Researcher: The target is a bacterial rhodanese domain-containing protein: MSYAGDITPEQAWAMLRDDPTATLVDVRTDAEWRFVGLPDLAGLGREVVCVEWVHSDGSPNLDFAQELTARVPAGPAVFLCRSGNRSIPAAELATAAGIAPSYNVLDGFEGHLDAQSHRGGTGWRALGLPWKQS

The starting binder is a 121-residue nanobody: QVQLQESGGGLVQPGGSLRLSCAASGFTFRRYSMSWVRQAPGEGREWVSSISADDDGTRYADSVKGRFTIARDNVKNTLYLLMDSLKSDDTAVYYCAKAFDEDVFGYLAYWGQGTQVTVSS

This is the structural model for those sequences.
Amino acid sequence: MSYAGDITPEQAWAMLRDDPTATLVDVRTDAEWRFVGLPDLAGLGREVVCVEWVHSDGSPNLDFAQELTARVPAGPAVFLCRSGNRSIPAAELATAAGIAPSYNVLDGFEGHLDAQSHRGGTGWRALGLPWKQS
Amino acid sequence: QVQLQESGGGLVQPGGSLRLSCAASGFTFRRYSMSWVRQAPGEGREWVSSISADDDGTRYADSVKGRFTIARDNVKNTLYLLMDSLKSDDTAVYYCAKAFDEDVFGYLAYWGQGTQVTVSS
Repeated sequence: MSYAGDITPEQAWAMLRDDPTATLVDVRTDAEWRFVGLPDLAGLGREVVCVEWVHSDGSPNLDFAQELTARVPAGPAVFLCRSGNRSIPAAELATAAGIAPSYNVLDGFEGHLDAQSHRGGTGWRALGLPWKQS
Repeated sequence: QVQLQESGGGLVQPGGSLRLSCAASGFTFRRYSMSWVRQAPGEGREWVSSISADDDGTRYADSVKGRFTIARDNVKNTLYLLMDSLKSDDTAVYYCAKAFDEDVFGYLAYWGQGTQVTVSS
């Protein structure tokens, strides 16, 4: 398997709480972190590692692997994006780079679009896990 | 095993045109997003353009929109960049690059050796 697998946001929280070596990596854009919000790990004495998979202007982050390996130690890593799509290839790349086990968070931060084009029915935020906004 | 070989660079006057080619082998070409990236002397790498795997979706950096056209030939396993209205600022080594994952735009894991484009009067 090219990454360790999918986990729910609640499983991700439990892993971060129970293993001080585990890292949460948010691969969304800077605009998303600033305006939508991000997980709040302050209650665990931790910080989210933020590395864009692609930039806000749609260009690829040519330095993604270098930034990731510089900031995330070899060990359990949990990858989060908006709805769980971008974080899969990020977890695969992390695994290839020696960051293992690497997991994808199902449904991401905001969850999937519903039939009315709304988010918020699934994901980190909908489950009431700690998060903050600026 | 992934091999990317760029060609078609050269010296051209401002306002001129060039077509770059990238011959690809060692992977199932049609399944990967492909990109052009350039690097001018003393500068960082600058993404130029990308084309999606099967959908012919194209994306361009603002600096080249309307002047450059990316294309692919999935029968010949070749990526192209048609460059029109060239400016001195386009002077760089141009690299062909392959995405890390199938069907996913993002990190560019494999790069060719590059072809030099020089725009001078």

Where do they meet?

Modeller: The site combines target loop residues, including Trp53, Val54 and Gly58 through Leu62, with helical residues such as Phe64, Ala65, Pro89, Glu92 and Leu93. The nanobody's CDR3 loop spans both parts, while its framework residues Val37, Arg45 and Trp47 and CDR2 residue Arg59 meet the loop side. Numbering is sequential along each chain, with no antibody scheme. All structures and binding effects here are computed, and would need confirming by experiment.

Researcher: Which way does F105V move binding?

Modeller: Sharply downward, in the prediction. The binder's Phe105, in CDR3, rests against target Val54 and Pro60 while its backbone hydrogen-bonds to Trp53. With valine, no reliable binding arrangement emerges. A short, branched side chain probably cannot cover the same surface. The starting design remains the incumbent, our best so far, and each mutant is built from whichever design holds that place.

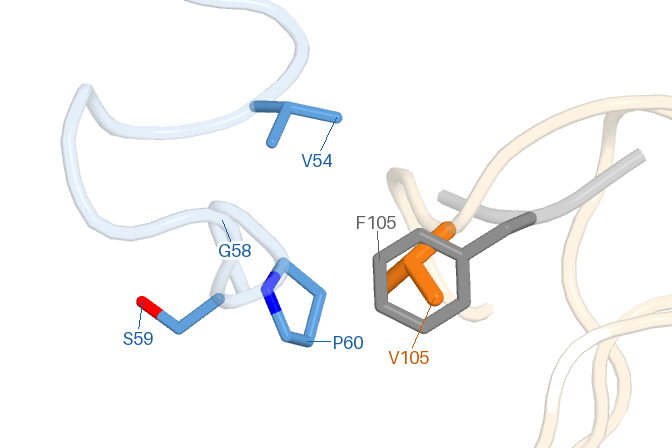
F105V beside target Val54 and Pro60, with the old side chain gray, the new one orange and target residues blue. The close-ups each come from a single predicted structure, whose polar contacts are dashed; only those that persist from model to model count as bonds in the text.

Researcher: Is D101F a gain or a loss, in your view?

Modeller: A large predicted loss. The binder's Asp101, also in CDR3, touches target Pro89 and sits near Glu92, another negative charge. Phenylalanine removes that repulsion, yet the mutant cannot be placed with confidence. A bulky, nonpolar ring may be a poor neighbour for the glutamate.

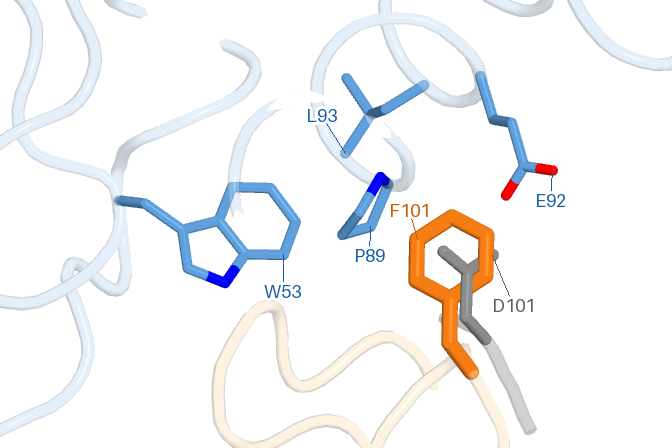
D101F with target Trp53, Pro89, Glu92 and Leu93.

Researcher: True or false: Y107F strengthens binding.

Modeller: False; modelled binding gets much weaker. The binder's CDR3 residue Tyr107 nestles among target Trp53, Phe64, Ala65 and Leu93. Phenylalanine lacks only the hydroxyl, but the complex becomes uncertain. No hydrogen bond is assigned to that hydroxyl, so the contacts don't explain the drop.

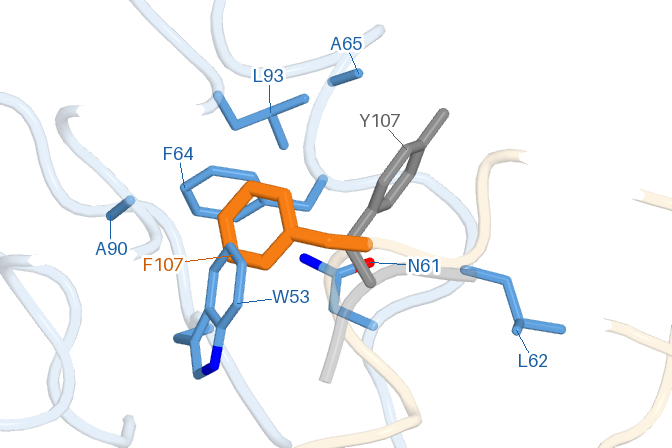
Y107F overlaid on the incumbent's pose, among target Trp53, Phe64, Ala65 and Leu93.

Researcher: Does R59W cost us anything?

Modeller: Yes, a great deal of predicted binding. The binder's Arg59 hydrogen-bonds to the backbone of target Gly58, and the tryptophan mutant has no dependable fit. A rigid indole may be unable to follow the flexible arginine's path to that backbone.

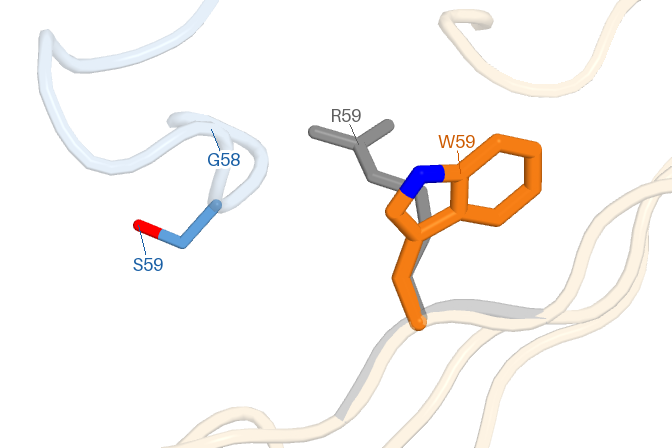
R59W overlaid on the incumbent's pose, beside target Gly58 and Ser59.

Researcher: For F105P, what is the direction of any change?

Modeller: Downward: computed binding deteriorates severely, leaving no credible docking. Proline gives up the aromatic ring that lies against target Val54 and Pro60. It also constrains the backbone and has no amide hydrogen, which could disturb the hydrogen bond to target Trp53.

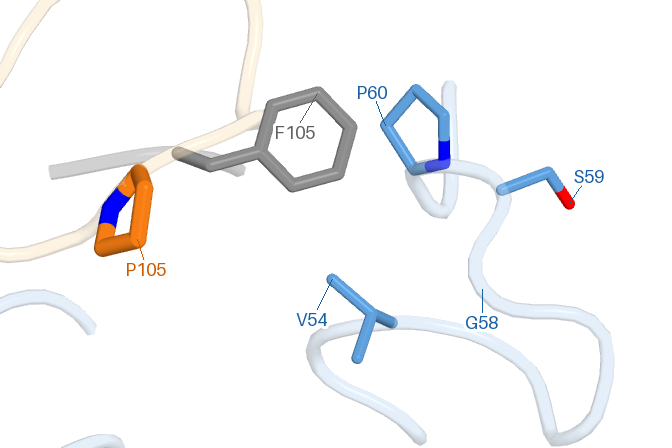
F105P overlaid on the incumbent's pose, near target Val54 and Pro60.

Researcher: Would you call Y107Q a gain or a loss?

Modeller: Seemingly a heavy loss, going by the prediction. Glutamine puts a flexible polar amide where the ring meets target Trp53, Phe64, Ala65 and Leu93, and the binder's placement becomes doubtful. That largely hydrophobic patch presumably offers an amide little compensation for leaving water.

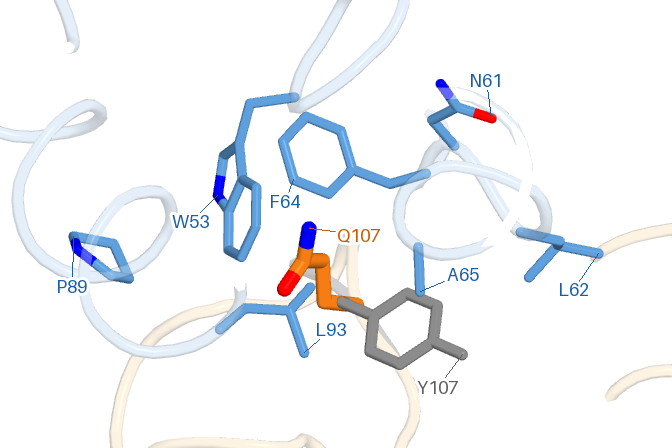
Y107Q overlaid on the incumbent's pose, with target Trp53, Phe64, Ala65 and Leu93.

Researcher: True or false: F100Q improves binding.

Modeller: False; binding is expected to be far weaker. The binder's Phe100, in CDR3, leans on target Glu92 and Leu93, whereas glutamine yields no trustworthy complex. Despite the nearby charge, this position appears to need a broad nonpolar face against the helix.

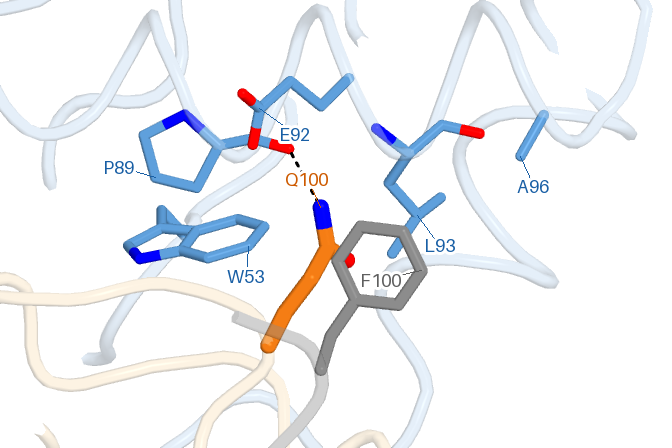
F100Q beside target Pro89, Glu92, Leu93 and Ala96.

Researcher: Is there a cost to Y107W?

Modeller: Yes, predicted binding falls steeply. Tryptophan keeps the position aromatic, but tyrosine's fit among target Trp53, Phe64, Ala65 and Leu93 gives way to an unresolved arrangement. The double ring may be too large or awkwardly shaped.

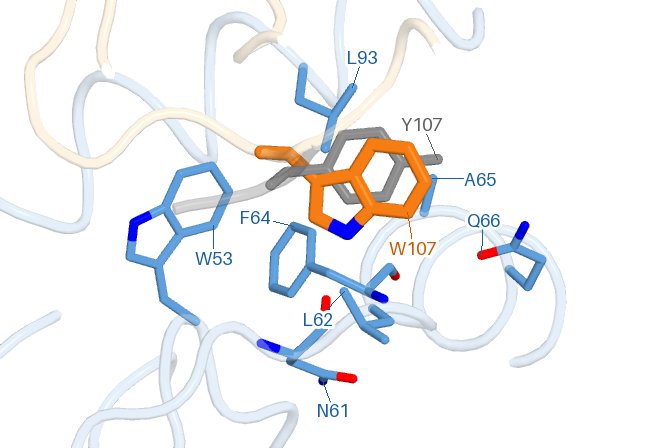
Y107W overlaid on the incumbent's pose, near target Trp53, Phe64, Ala65 and Leu93.

Researcher: Which direction does L108I take us?

Modeller: Downward: modelled binding deteriorates. The binder's Leu108, in CDR3, contacts target Pro60 and Leu62; with isoleucine, the binding geometry is uncertain. The two side chains match in size and are both hydrophobic, so moving the branch nearer the backbone is the likely problem.

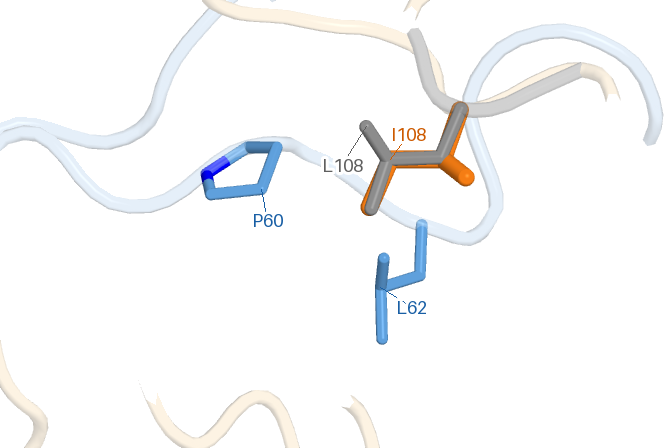
L108I with target Pro60 and Leu62.

Researcher: How do you read F105W, gain or loss?

Modeller: A predicted gain. Tryptophan keeps the backbone hydrogen bond to target Trp53 and the contact with Pro60. It gives up packing against target Val54 but adds a hydrogen bond to the Gly58 backbone. An aromatic side chain with a donor plausibly suits this loop, which offers both nonpolar surface and backbone carbonyls. This mutant becomes the incumbent.

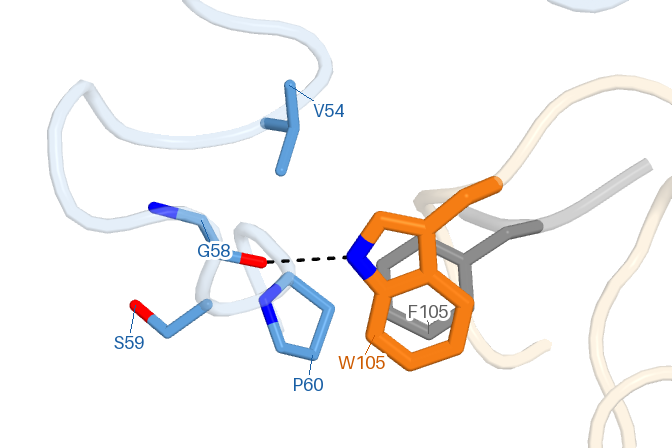
F105W beside target Val54, Gly58, Ser59 and Pro60.

Researcher: True or false: on that background, Y107W strengthens binding.

Modeller: False; computed binding is again much weaker. The incumbent's Tyr107 still sits against target Trp53, Phe64, Ala65 and Leu93, and tryptophan again produces no convincing complex. The change at binder position 105 apparently does nothing to accommodate it.

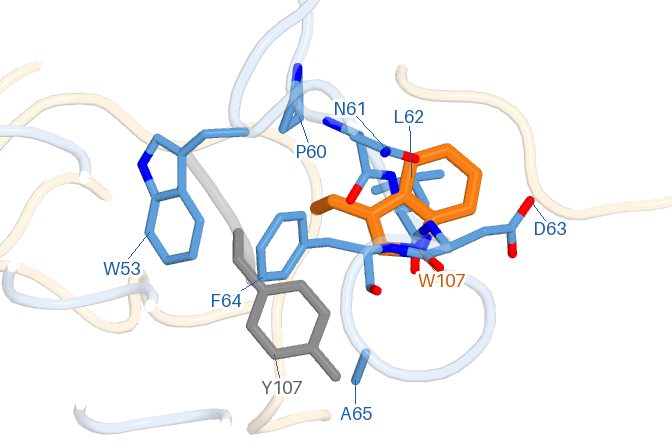
Y107W overlaid on the pose of the F105W design, with target Trp53, Leu62, Phe64 and Ala65.

Researcher: Does G106W cost any binding?

Modeller: Yes, the predicted loss is large. The binder's Gly106, in CDR3, only grazes target Trp53 and Pro60, and with tryptophan the nanobody has no clear placement. Light contact need not mean spare room: glycine may permit the bend that positions its aromatic neighbours.

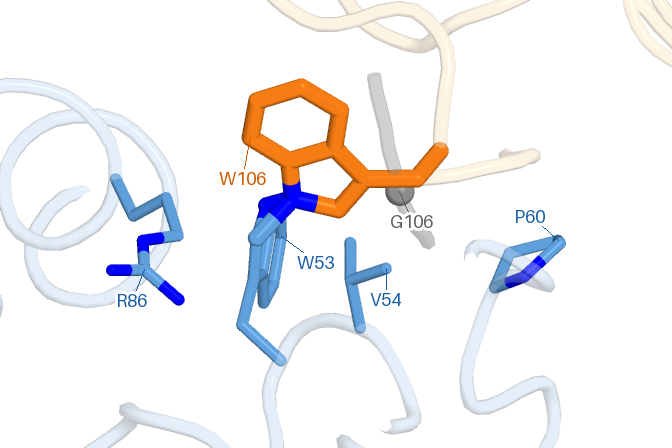
G106W with target Trp53, Val54, Pro60 and Arg86.

Researcher: Which way does binding go with D101N?

Modeller: Upward: predicted binding improves. Asparagine keeps the contact with target Pro89 and hydrogen-bonds to Glu92, where aspartate presents a like charge. Exchanging repulsion for a hydrogen bond at nearly the same size is the likely benefit.

Other contacts shift too. The binder's Phe100 gains target Ala96 and loses Pro89, its Val104 leaves target Arg86, and its Trp105 loses the bond to target Gly58. The incumbent now carries D101N/F105W.

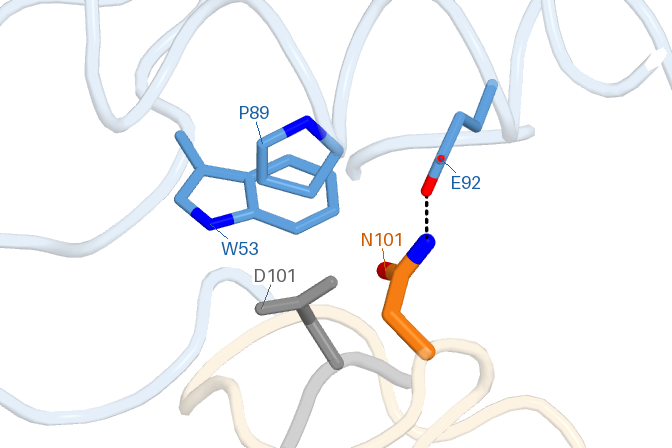
D101N beside target Trp53, Pro89 and Glu92.

Researcher: Is Y107F a gain or a loss in this incumbent?

Modeller: A loss, as modelled. This time phenylalanine has a defined position, touching target Trp53, Phe64, Ala65 and Leu93 just as tyrosine does. The hydroxyl seems to matter on both backgrounds, though the unchanged contacts don't reveal why.

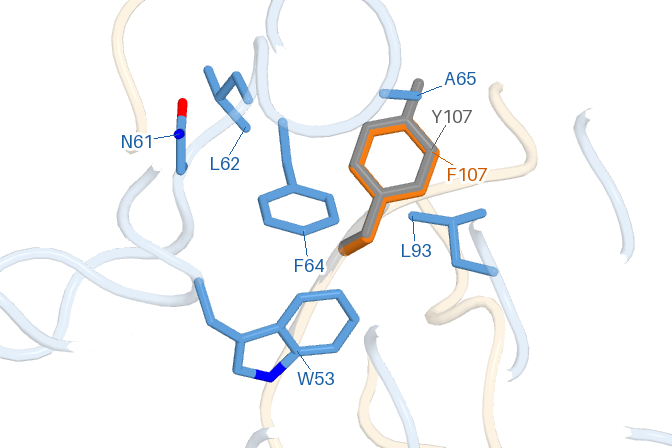
Y107F among target Trp53, Phe64, Ala65 and Leu93.

Researcher: True or false: N101F tightens binding.

Modeller: False; expected binding is far weaker. Asparagine touches target Pro89 and hydrogen-bonds to Glu92, a bond the phenyl ring cannot make, and the mutant has no reliable orientation. Phenylalanine has now fallen behind both aspartate and asparagine, suggesting that small size and polarity matter here alongside charge.

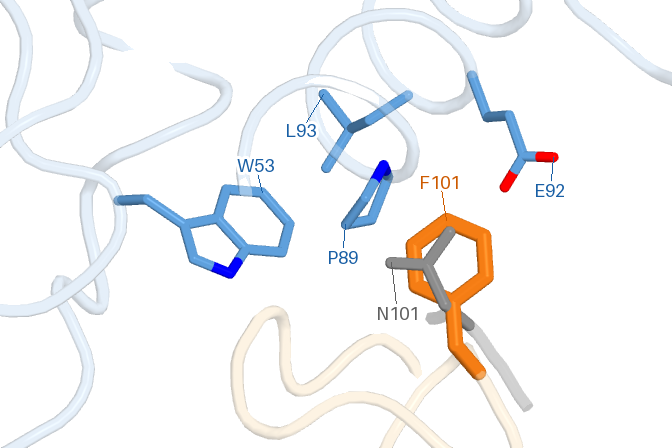
N101F with target Trp53, Pro89, Glu92 and Leu93.

Researcher: Do we give anything up with G106S?

Modeller: Yes, binding is predicted to weaken. The incumbent's glycine brushes target Trp53, Val54 and Pro60; serine skims only Trp53 and Pro60. Farther away, the binder's framework Trp111 loses contact with target Leu62. Even a small side chain may therefore alter how the nanobody sits.

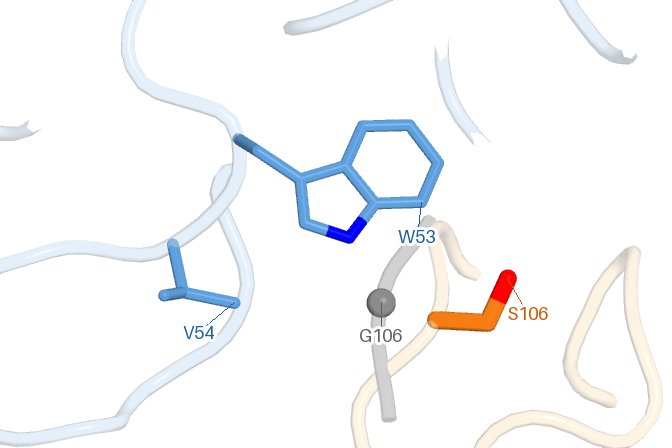
G106S beside target Trp53 and Val54.

Researcher: For W105Y, which direction does binding move?

Modeller: Upward: computed binding improves. In the incumbent, Trp105 retains just its backbone hydrogen bond to target Trp53. Tyrosine keeps that bond, restores packing against target Val54 and hydrogen-bonds to the Gly58 backbone. It seems to combine a phenylalanine-like ring with a well-placed donor, and the mutation is carried forward.

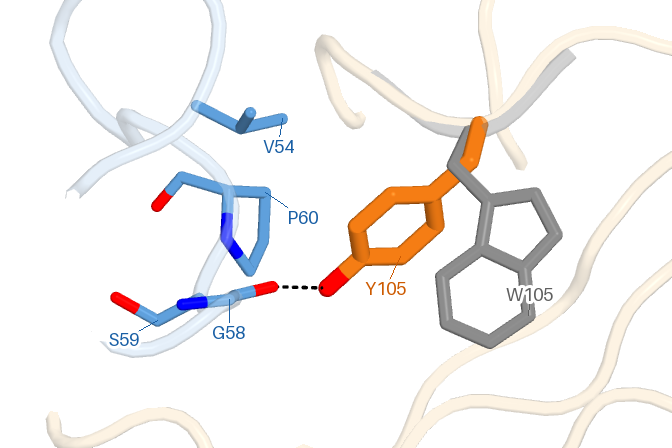
W105Y with target Val54, Gly58, Ser59 and Pro60.

Researcher: Which design comes out best overall?

Modeller: The one carrying D101N/F105Y relative to the start. Its predicted binding is far better than the starting design's, and its interface is modelled with confidence. Its sequence is: QVQLQESGGGLVQPGGSLRLSCAASGFTFRRYSMSWVRQAPGEGREWVSSISADDDGTRYADSVKGRFTIARDNVKNTLYLLMDSLKSDDTAVYYCAKAFNEDVYGYLAYWGQGTQVTVSS

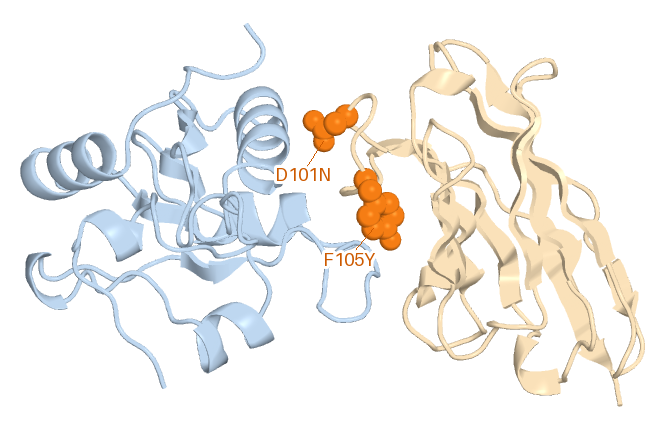
The whole final complex, with the target pale blue, the binder pale orange and the D101N/F105Y side chains as orange spheres.

Researcher: What does this target want from a binder?

Modeller: The predictions favor a closely fitted, aromatic CDR3 with a few well-placed hydrogen-bond donors. Binder Tyr107 covers target Trp53, Phe64, Ala65 and Leu93, and outperforms phenylalanine, glutamine and tryptophan. Binder Phe100 supplies a nonpolar face for target Leu93 and Ala96. At binder position 105, the preference is an aromatic ring that can also donate to the target's Gly58 backbone, with tyrosine the best of those compared. At 101, it is a small neutral amide beside target Glu92.

Around them, binder Leu108 meets target Pro60 and Leu62. The binder's Val37, Arg45 and Trp111 also contact that target leucine, its Trp47 lies against target Ser59 and Pro60, and its Val104 touches target Pro89, though no mutant tests those supporting positions.

The predictions argue against a negative charge or bulky hydrophobe at binder position 101, giving up the rings at 100, 105 or 107, and adding a side chain at Gly106. They also favor arginine over tryptophan at 59, although its starting hydrogen bond is absent from the final interface. Even conservative mutations such as L108I and Y107F lower predicted binding, so this surface appears to demand precise shape and chemistry.